# Swapping residues in a nanobody against an addiction module antitoxin

The target was an addiction module antitoxin from Pseudomonadota.

Target sequence: MSIKWTKTALASVDDIAGFIAKDNPTRATSFVLELQAAVTKLQAHPGMGRAGRVPGTRELVLHKNYIAIYRVRGDDVEILRLHHAARNL

Starting nanobody, numbered sequentially rather than by an antibody scheme: QVQLQESGGGLVQAGGSLRLSCAASGFTSTPLSMGWYRQAPGKEREFVAAIWRGGSANYADSVKGRFTISRDNAKNTVYLQMNSLKPEDTAVYYCAALGLRGGYLPLYWGQGTQVTVSS

Structure prediction before any mutation:
């Protein structure tokens, strides 16, 4: 399986990192790397997330309060967006 | 094919200034973040400054007020203006970029440029 990052998903990462970087710039970078490591698990285990709110999508908890919304299409895992679970419930 | 090319390092007396540059190539899109880390002999690599593509810039406490980071997104180039340099700033300075390549967002590193601040 290949991971495909959509423009919306990349914008999500930028927003998350920008929020963290206001208080802890070193952590902003390391946190993005942690989120990516979690997303990369979908290469081997594309079904490990739960069924998403929109039909055809799935959700993976990447970190406390952070989730990725994704879908599997053919040999690709498309990362659709990331968000902070507490705000976007 | 990702390349980070640093320039602008050298020897300077305490109180002096240097400007570092780092040009990035080979990314699929504008890097989410570009920045600088440094490593003094016998120490771990430490964060210096980063600038995100939205314009937010962040600094280590030890360099605030003395160093200024900026970026040119059209050129994928980041700059570090270092003023009021101290002997403690002596280190190898590494450019770092967080950008999309081949379906993931690894942190890429340059080869480093030496900055030496003499008393």

Every structure and every effect on binding described here was computed, not measured.

## 1. Y59I

The first swap replaced Y59, in the binder's CDR2, with isoleucine. The starting design had no reliable placement on the target, so what the tyrosine touched was unknown. Carrying Y59I, the nanobody was predicted to bind about as well as its parent.

The variant could not be placed reliably either, and the starting design remained the parent.

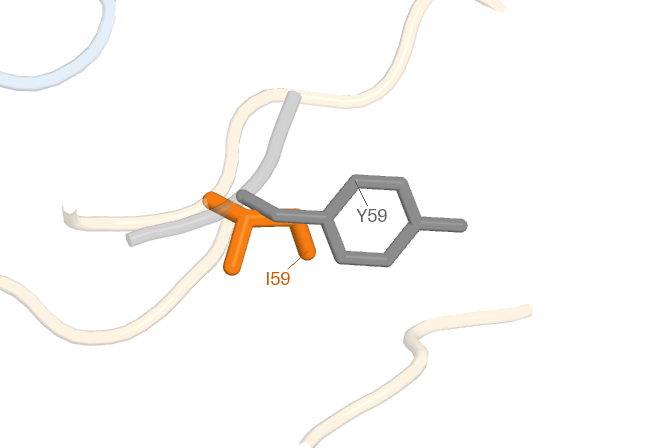
Y59I, with the old side chain in gray and the new in orange; target residues, blue in close-ups, lie too far away to appear here. Throughout, dashed lines are the polar contacts of just the one model drawn; the discussion ignores those that don't recur across predictions.

## 2. W52V

This swap cut a large CDR2 tryptophan, whose partners were also unknown, down to valine. Computationally, the binder carrying W52V bound unfavorably compared with the parent.

No dependable contacts emerged for the valine. The loss of a broad aromatic surface may have mattered, and the tryptophan was kept.

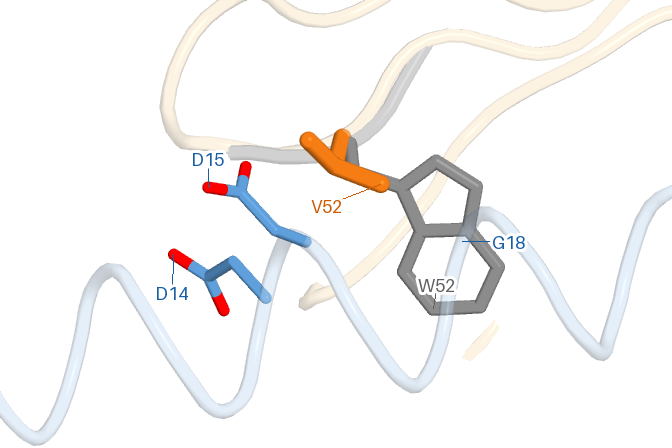
W52V near target residues D14, D15 and G18.

## 3. L105V

In CDR3, L105 had no assignable contacts and became the shorter, beta-branched valine. When L105V was introduced into the parent, predicted binding weakened.

The complex remained uncertain, so the idea that valine offered too little reach was only a guess. The swap was dropped.

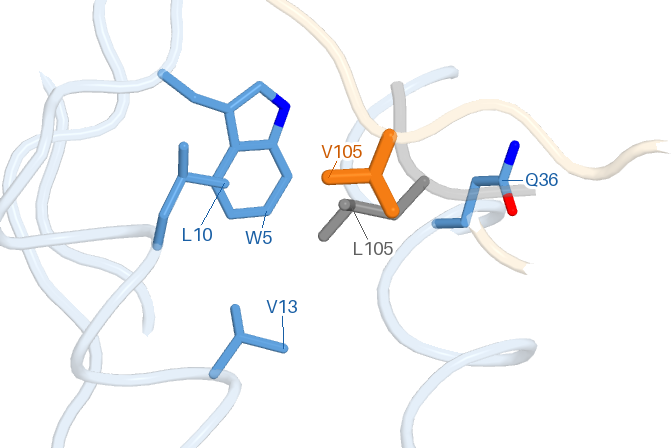
L105V with target residues W5, L10, V13 and Q36.

## 4. L98F + Y104M + L105Y

Three CDR3 residues without known partners changed together: two leucines became aromatic, and a tyrosine became a flexible methionine. With L98F + Y104M + L105Y, computed binding went down.

There was no trustworthy structure to explain the loss, and no single swap could be blamed. None was kept.

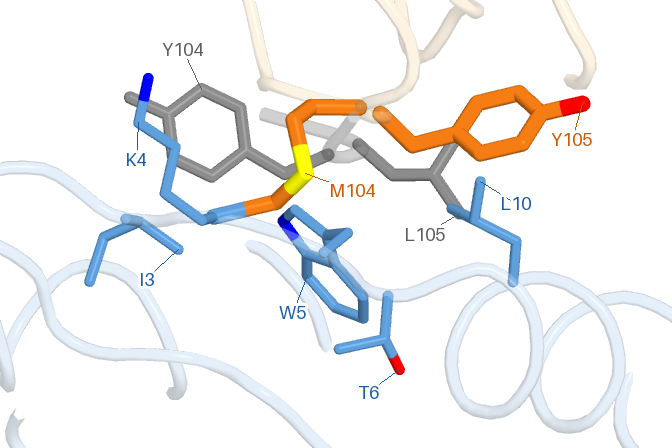
L105Y and Y104M beside target residues I3, K4, W5, T6 and L10.

## 5. R53L + L100Q

This variant removed a positive charge from CDR2 and put a polar amide in place of a CDR3 leucine. Neither old residue had defined contacts. When R53L + L100Q was modeled, the complex was stabilized.

The nanobody now took up a definite position, yet the new residues were marginal in it: L53 only grazed target D14, and Q100 only grazed target L10. Such light contacts did not explain the gain, and neither swap was tested alone. The pair was carried forward as the new parent.

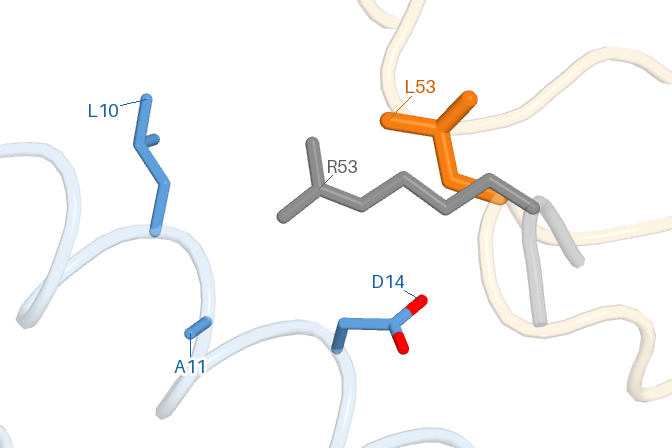
R53L next to target residues L10, A11 and D14.

## 6. W52F + Y104G

In this parent, binder W52 lay against A17, A28, T29 and V32 on the target's helices, while Y104 in CDR3 made a hydrogen bond to target Q43. Following W52F + Y104G, the nanobody was expected to bind far more weakly.

It no longer had a well-defined position. The small target side chains around W52 formed a largely nonpolar patch, which phenylalanine may have covered less fully. Glycine also removed the tyrosine's hydrogen-bonding group, so either swap could have been responsible. Both were discarded.

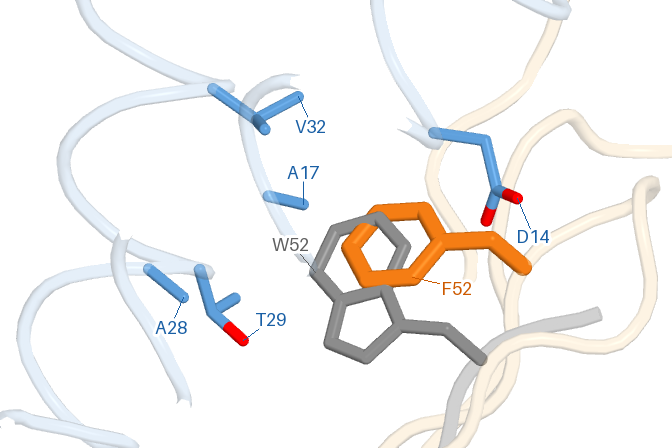
W52F among target residues D14, A17, A28, T29 and V32.

## 7. W52Y + N58S + Y59L

All three swaps fell in CDR2, where W52 covered its helical patch, N58 rested on target A21 and P25, and Y59 brushed that same proline. Carrying W52Y + N58S + Y59L, the nanobody was predicted to be a much weaker binder than the parent.

The new contacts could not be established. Shrinking three side chains plausibly took away much of the loop's packing, though their separate shares were unknown. The parent stood.

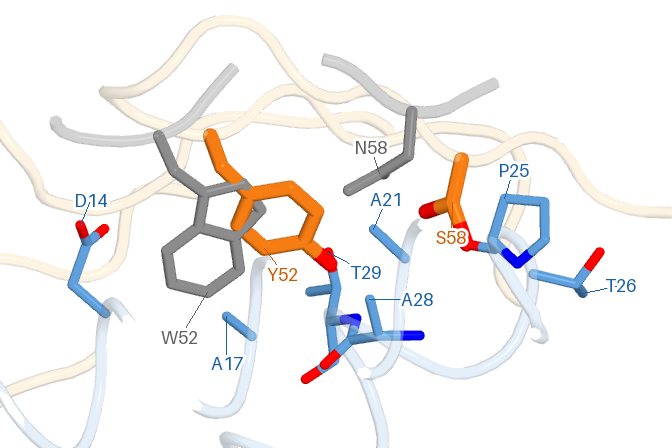
W52Y and N58S with target residues including A17, A21, P25, A28 and T29.

## 8. Y59G + G102L

Binder Y59 only skimmed target P25, and G102 in CDR3 had no consistent partner. Computationally, the binder carrying Y59G + G102L bound less favorably than the parent.

Its placement became uncertain, which the sparse original contacts did not account for. Adding a glycine to one loop and removing one from another may have altered their shapes. Neither swap was retained.

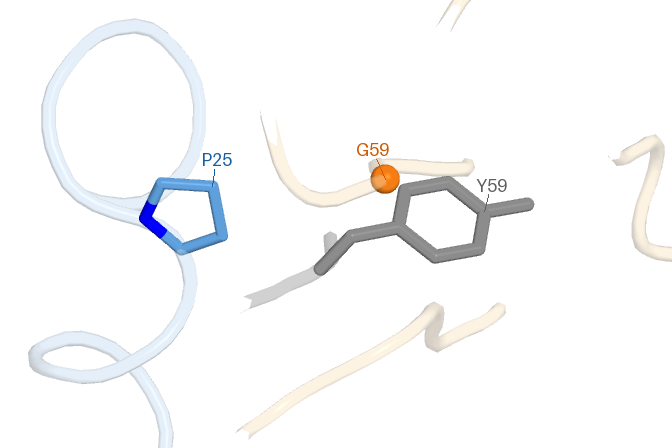
Y59G beside target residue P25.

## 9. W52Y

Here the only change was at binder W52, the residue covering target A17, A28, T29 and V32. When W52Y was introduced into the parent, predicted binding was greatly weakened.

The model lost its clear binding position, so this swap alone could have accounted for the loss in variant 7. Tyrosine has a smaller ring system than tryptophan and ends in a polar hydroxyl. The patch apparently needed the size and shape of the indole, beyond mere aromatic character, and W52 stayed.

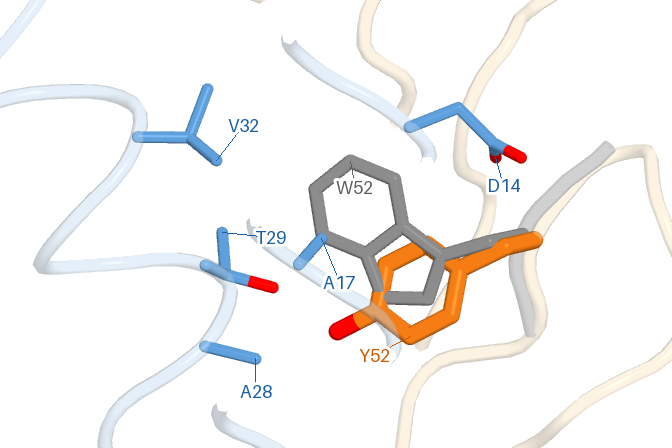
W52Y against target residues D14, A17, A28, T29 and V32.

## 10. N58K + Y104Q

Binder N58 had packed against target A21 and P25, and binder Y104 had hydrogen-bonded to target Q43. With N58K + Y104Q, computed binding fell steeply.

Neither new side chain could be located with confidence. A long, charged lysine may have fitted poorly where a compact asparagine had sat, or glutamine may have lacked the tyrosine's reach. The pair was set aside.

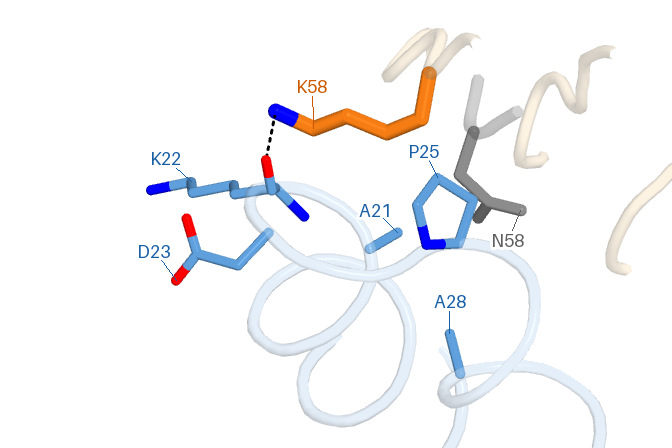
N58K with target residues A21, K22, D23, P25 and A28.

## 11. G103A

G103 in CDR3 used its backbone to hydrogen-bond to W5, on a target strand. When G103A was modeled, the complex was destabilized.

One added methyl group left the binding position in doubt. Alanine can make the same backbone bonds as glycine, so the likelier problem was crowding, or a loop conformation that glycine adopts more easily. The glycine was kept.

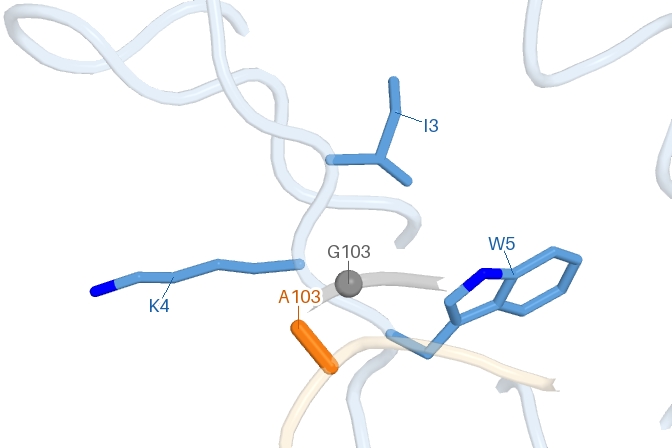
G103A alongside target residues I3, K4 and W5.

## 12. L105I

L105 in CDR3 sat against target W5 and Q36, and its backbone hydrogen-bonded to the latter. Following L105I, the nanobody was predicted to bind more strongly.

Isoleucine kept the same partners and the same bond, so the contacts gave no direct explanation. It may have fitted them more snugly. Beta-branching alone seemed insufficient, since the smaller valine had lost ground in variant 3, albeit in a different parent. L105I was carried forward.

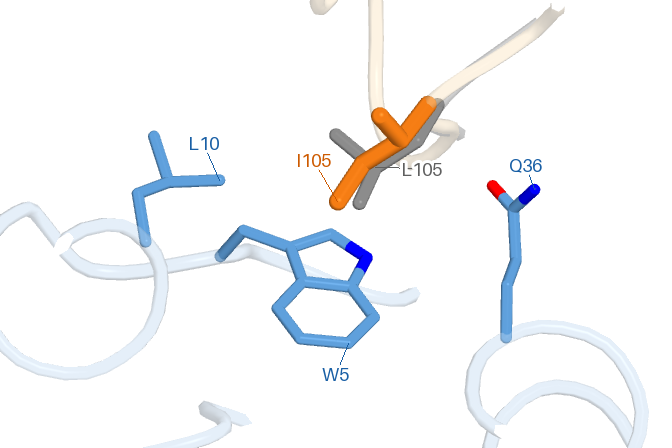
L105I with target residues W5, L10 and Q36.

## 13. G54Q

The backbone of G54, in CDR2, formed a hydrogen bond to target D14. Carrying G54Q, the nanobody was expected to be a weaker binder than the parent.

No reliable arrangement of the complex remained. As at binder position 103, glycine probably let the loop turn close to the target in a way that a side chain hindered. The swap was rejected.

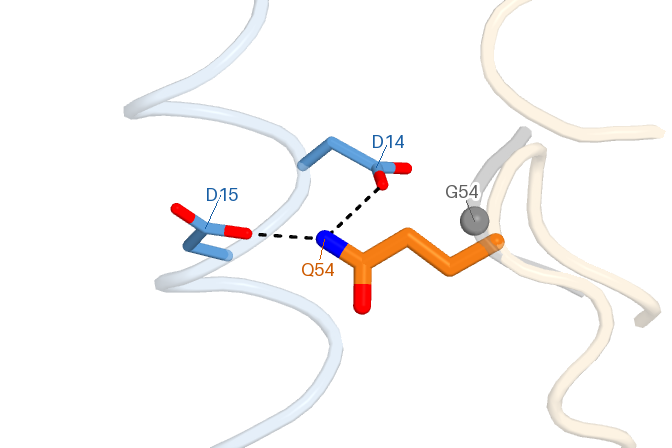
G54Q near target residues D14 and D15.

## 14. S33E

S33 in CDR1 made no lasting contact with the target and was replaced by the longer, negatively charged glutamate. Computationally, the binder carrying S33E bound far more favorably than the parent.

E33 both hydrogen-bonded to target T29 and packed against it. Elsewhere, binder L32 gained packing with target L10, and binder Q100 with target W5. A carboxylate is a good acceptor for a threonine hydroxyl, and glutamate probably spanned a gap that serine could not, helping the nearby loops settle. This variant became the parent.

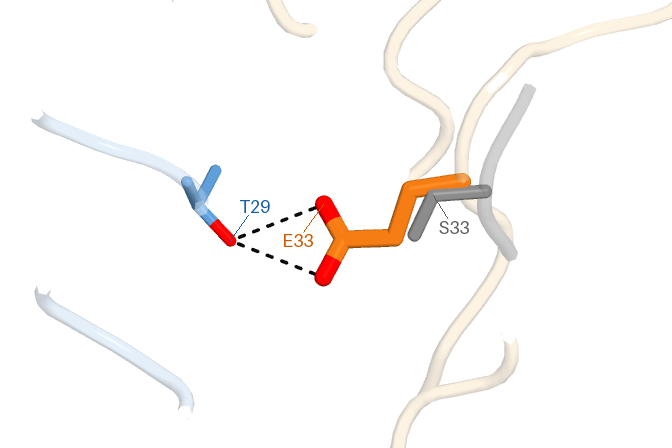
S33E beside target residue T29.

## 15. L32V + G103D

L32 in CDR1 lay against the hydrophobic target residues L10 and V13, while binder G103 held its backbone bond to target W5. When L32V + G103D was introduced, predicted binding was severely weakened.

The nanobody's position became unclear. Aspartate was a reasonable suspect, given that even alanine had been unfavorable at 103, but the shorter valine may also have cost packing. The parent was left unchanged.

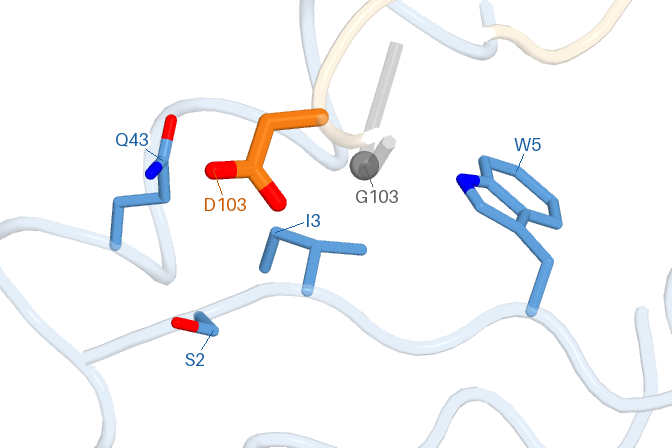
G103D with target residues S2, I3, W5 and Q43.

## 16. S29G + Y104I + P106G

S29 in CDR1 lightly touched target L10. In CDR3, Y104 packed against target T40 and hydrogen-bonded to Q43, while P106 just reached target L33. With S29G + Y104I + P106G, computed binding went up.

I104 now rested on target Q36, G29 had no steady partner, and G106 still grazed target L33. Binder N58 gained a hydrogen bond to the backbone of target A21, and binder L98 and I105 gained packing with target T29 and V32, respectively. In exchange, binder L32 lost its packing with target V13, as did binder L107 with target L33.

The glycines and the smaller residue at 104 may have let the loops reseat, though no swap could be credited individually. The bond to Q43 was evidently dispensable in this setting. All three swaps entered the parent.

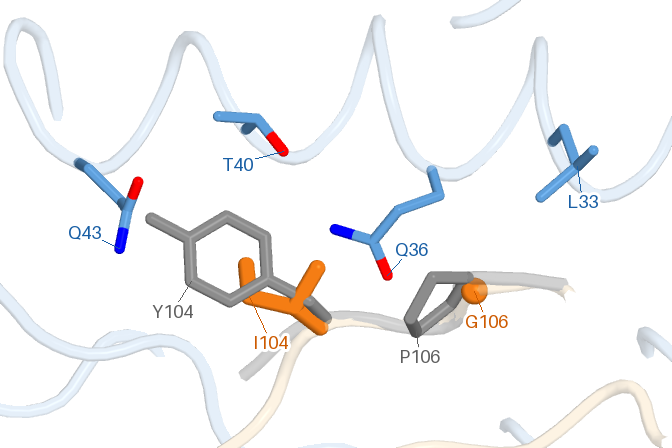
Y104I and P106G near target residues L33, Q36, T40 and Q43.

## 17. E33N + W52Y

Binder E33 and W52 both met target T29, the first through a hydrogen bond and the second as part of its patch with A17, A28 and V32. When E33N + W52Y was modeled, the complex was strongly destabilized.

N33 only brushed target D14 and A17, and Y52 lay on target A17, G18 and A21. Binder L32, L53 and Q100 gained packing, but framework F47 lost its packing with target T26, and binder N58 lost both its bond to target A21 and its packing with P25. The nanobody seemed to have shifted away from the helix bearing T29. Because W52Y had been damaging alone, the cost of E33N was unclear. Neither was kept.

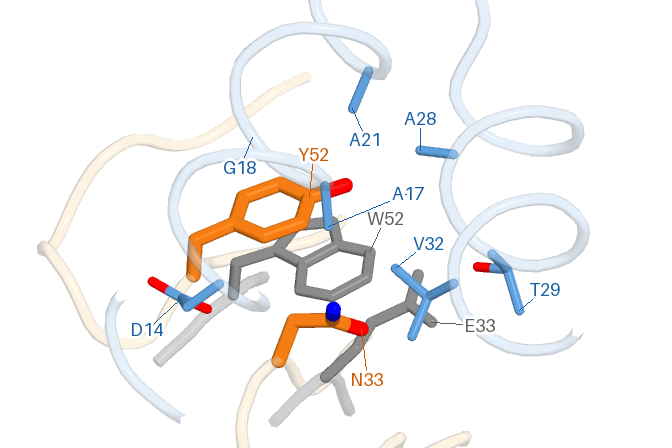
W52Y and E33N among target residues D14, A17, G18, A21, A28, T29 and V32.

## 18. W52S + G54S + I104L

In the parent, W52 covered its helical patch, the G54 backbone bonded to target D14, and I104 leaned on target Q36. Following W52S + G54S + I104L, the nanobody was predicted to bind much more weakly.

S54 and L104 preserved their predecessors' contacts, whereas S52 left the patch and merely skimmed target D14. Binder L32 regained target V13, but binder F47 and N58 suffered the same losses as in variant 17. This pointed to the missing tryptophan as the likeliest cause, without isolating it. The variant was discarded.

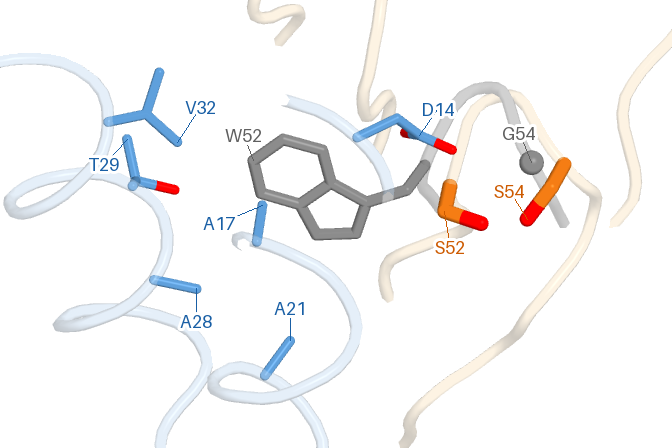
W52S and G54S with target residues D14, A17, A21, A28, T29 and V32.

## 19. S56H

S56 in CDR2 made only glancing contact with target G18. Carrying S56H, the nanobody was expected to bind about as well as the parent.

Histidine touched the same residue just as lightly. The position probably lay at the rim of the interface, with room for a ring but little for it to grip. The parent was retained.

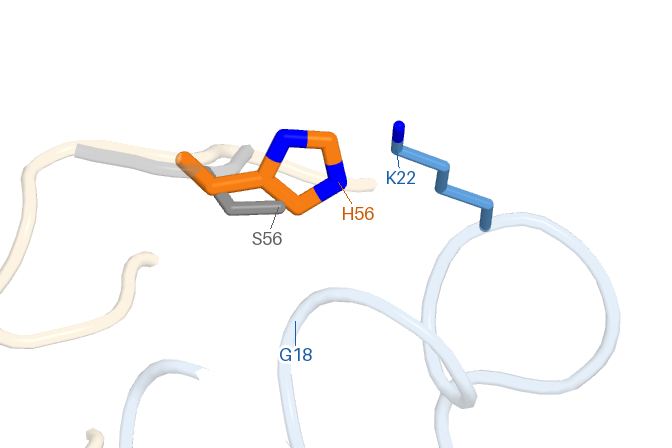
S56H near target residues G18 and K22.

## The best design and what the target favored

The best design was variant 16, which carried S29G + S33E + R53L + L100Q + Y104I + L105I + P106G relative to the start. It was predicted to bind far better than the starting nanobody, through a confidently modeled interface.

Final sequence: QVQLQESGGGLVQAGGSLRLSCAASGFTGTPLEMGWYRQAPGKEREFVAAIWLGGSANYADSVKGRFTISRDNAKNTVYLQMNSLKPEDTAVYYCAALGQRGGIIGLYWGQGTQVTVSS

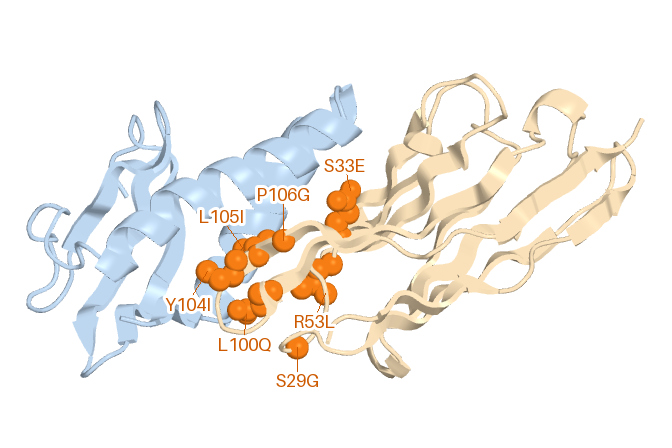
The whole final complex, with the target in pale blue, the binder in pale orange and the side chains that differ from the start as orange spheres.

The predictions most clearly favored two binder residues that met at target T29. One was tryptophan at 52, whose broad ring also covered target A17, A28 and V32. The other was glutamate at 33, long enough to hydrogen-bond to the threonine. Around them, the best model placed a compact asparagine at 58 against target A21 and P25, framework aromatics Y37 and F47 against target T26, and leucines at 32, 98 and 107 against the helices. None of these supporting residues was tested alone.

In CDR3, the predictions preferred isoleucine at 105, against target W5, V32 and Q36. They also favored glycine at binder positions 54 and 103, where the backbone bonded to target D14 and W5, respectively. Binder L53 and Q100 were supported only as a pair, and G29, I104 and G106 only as a trio.

The changes to avoid, by these predictions, were adding side chains at 54 or 103 and, above all, replacing W52, even with another aromatic residue.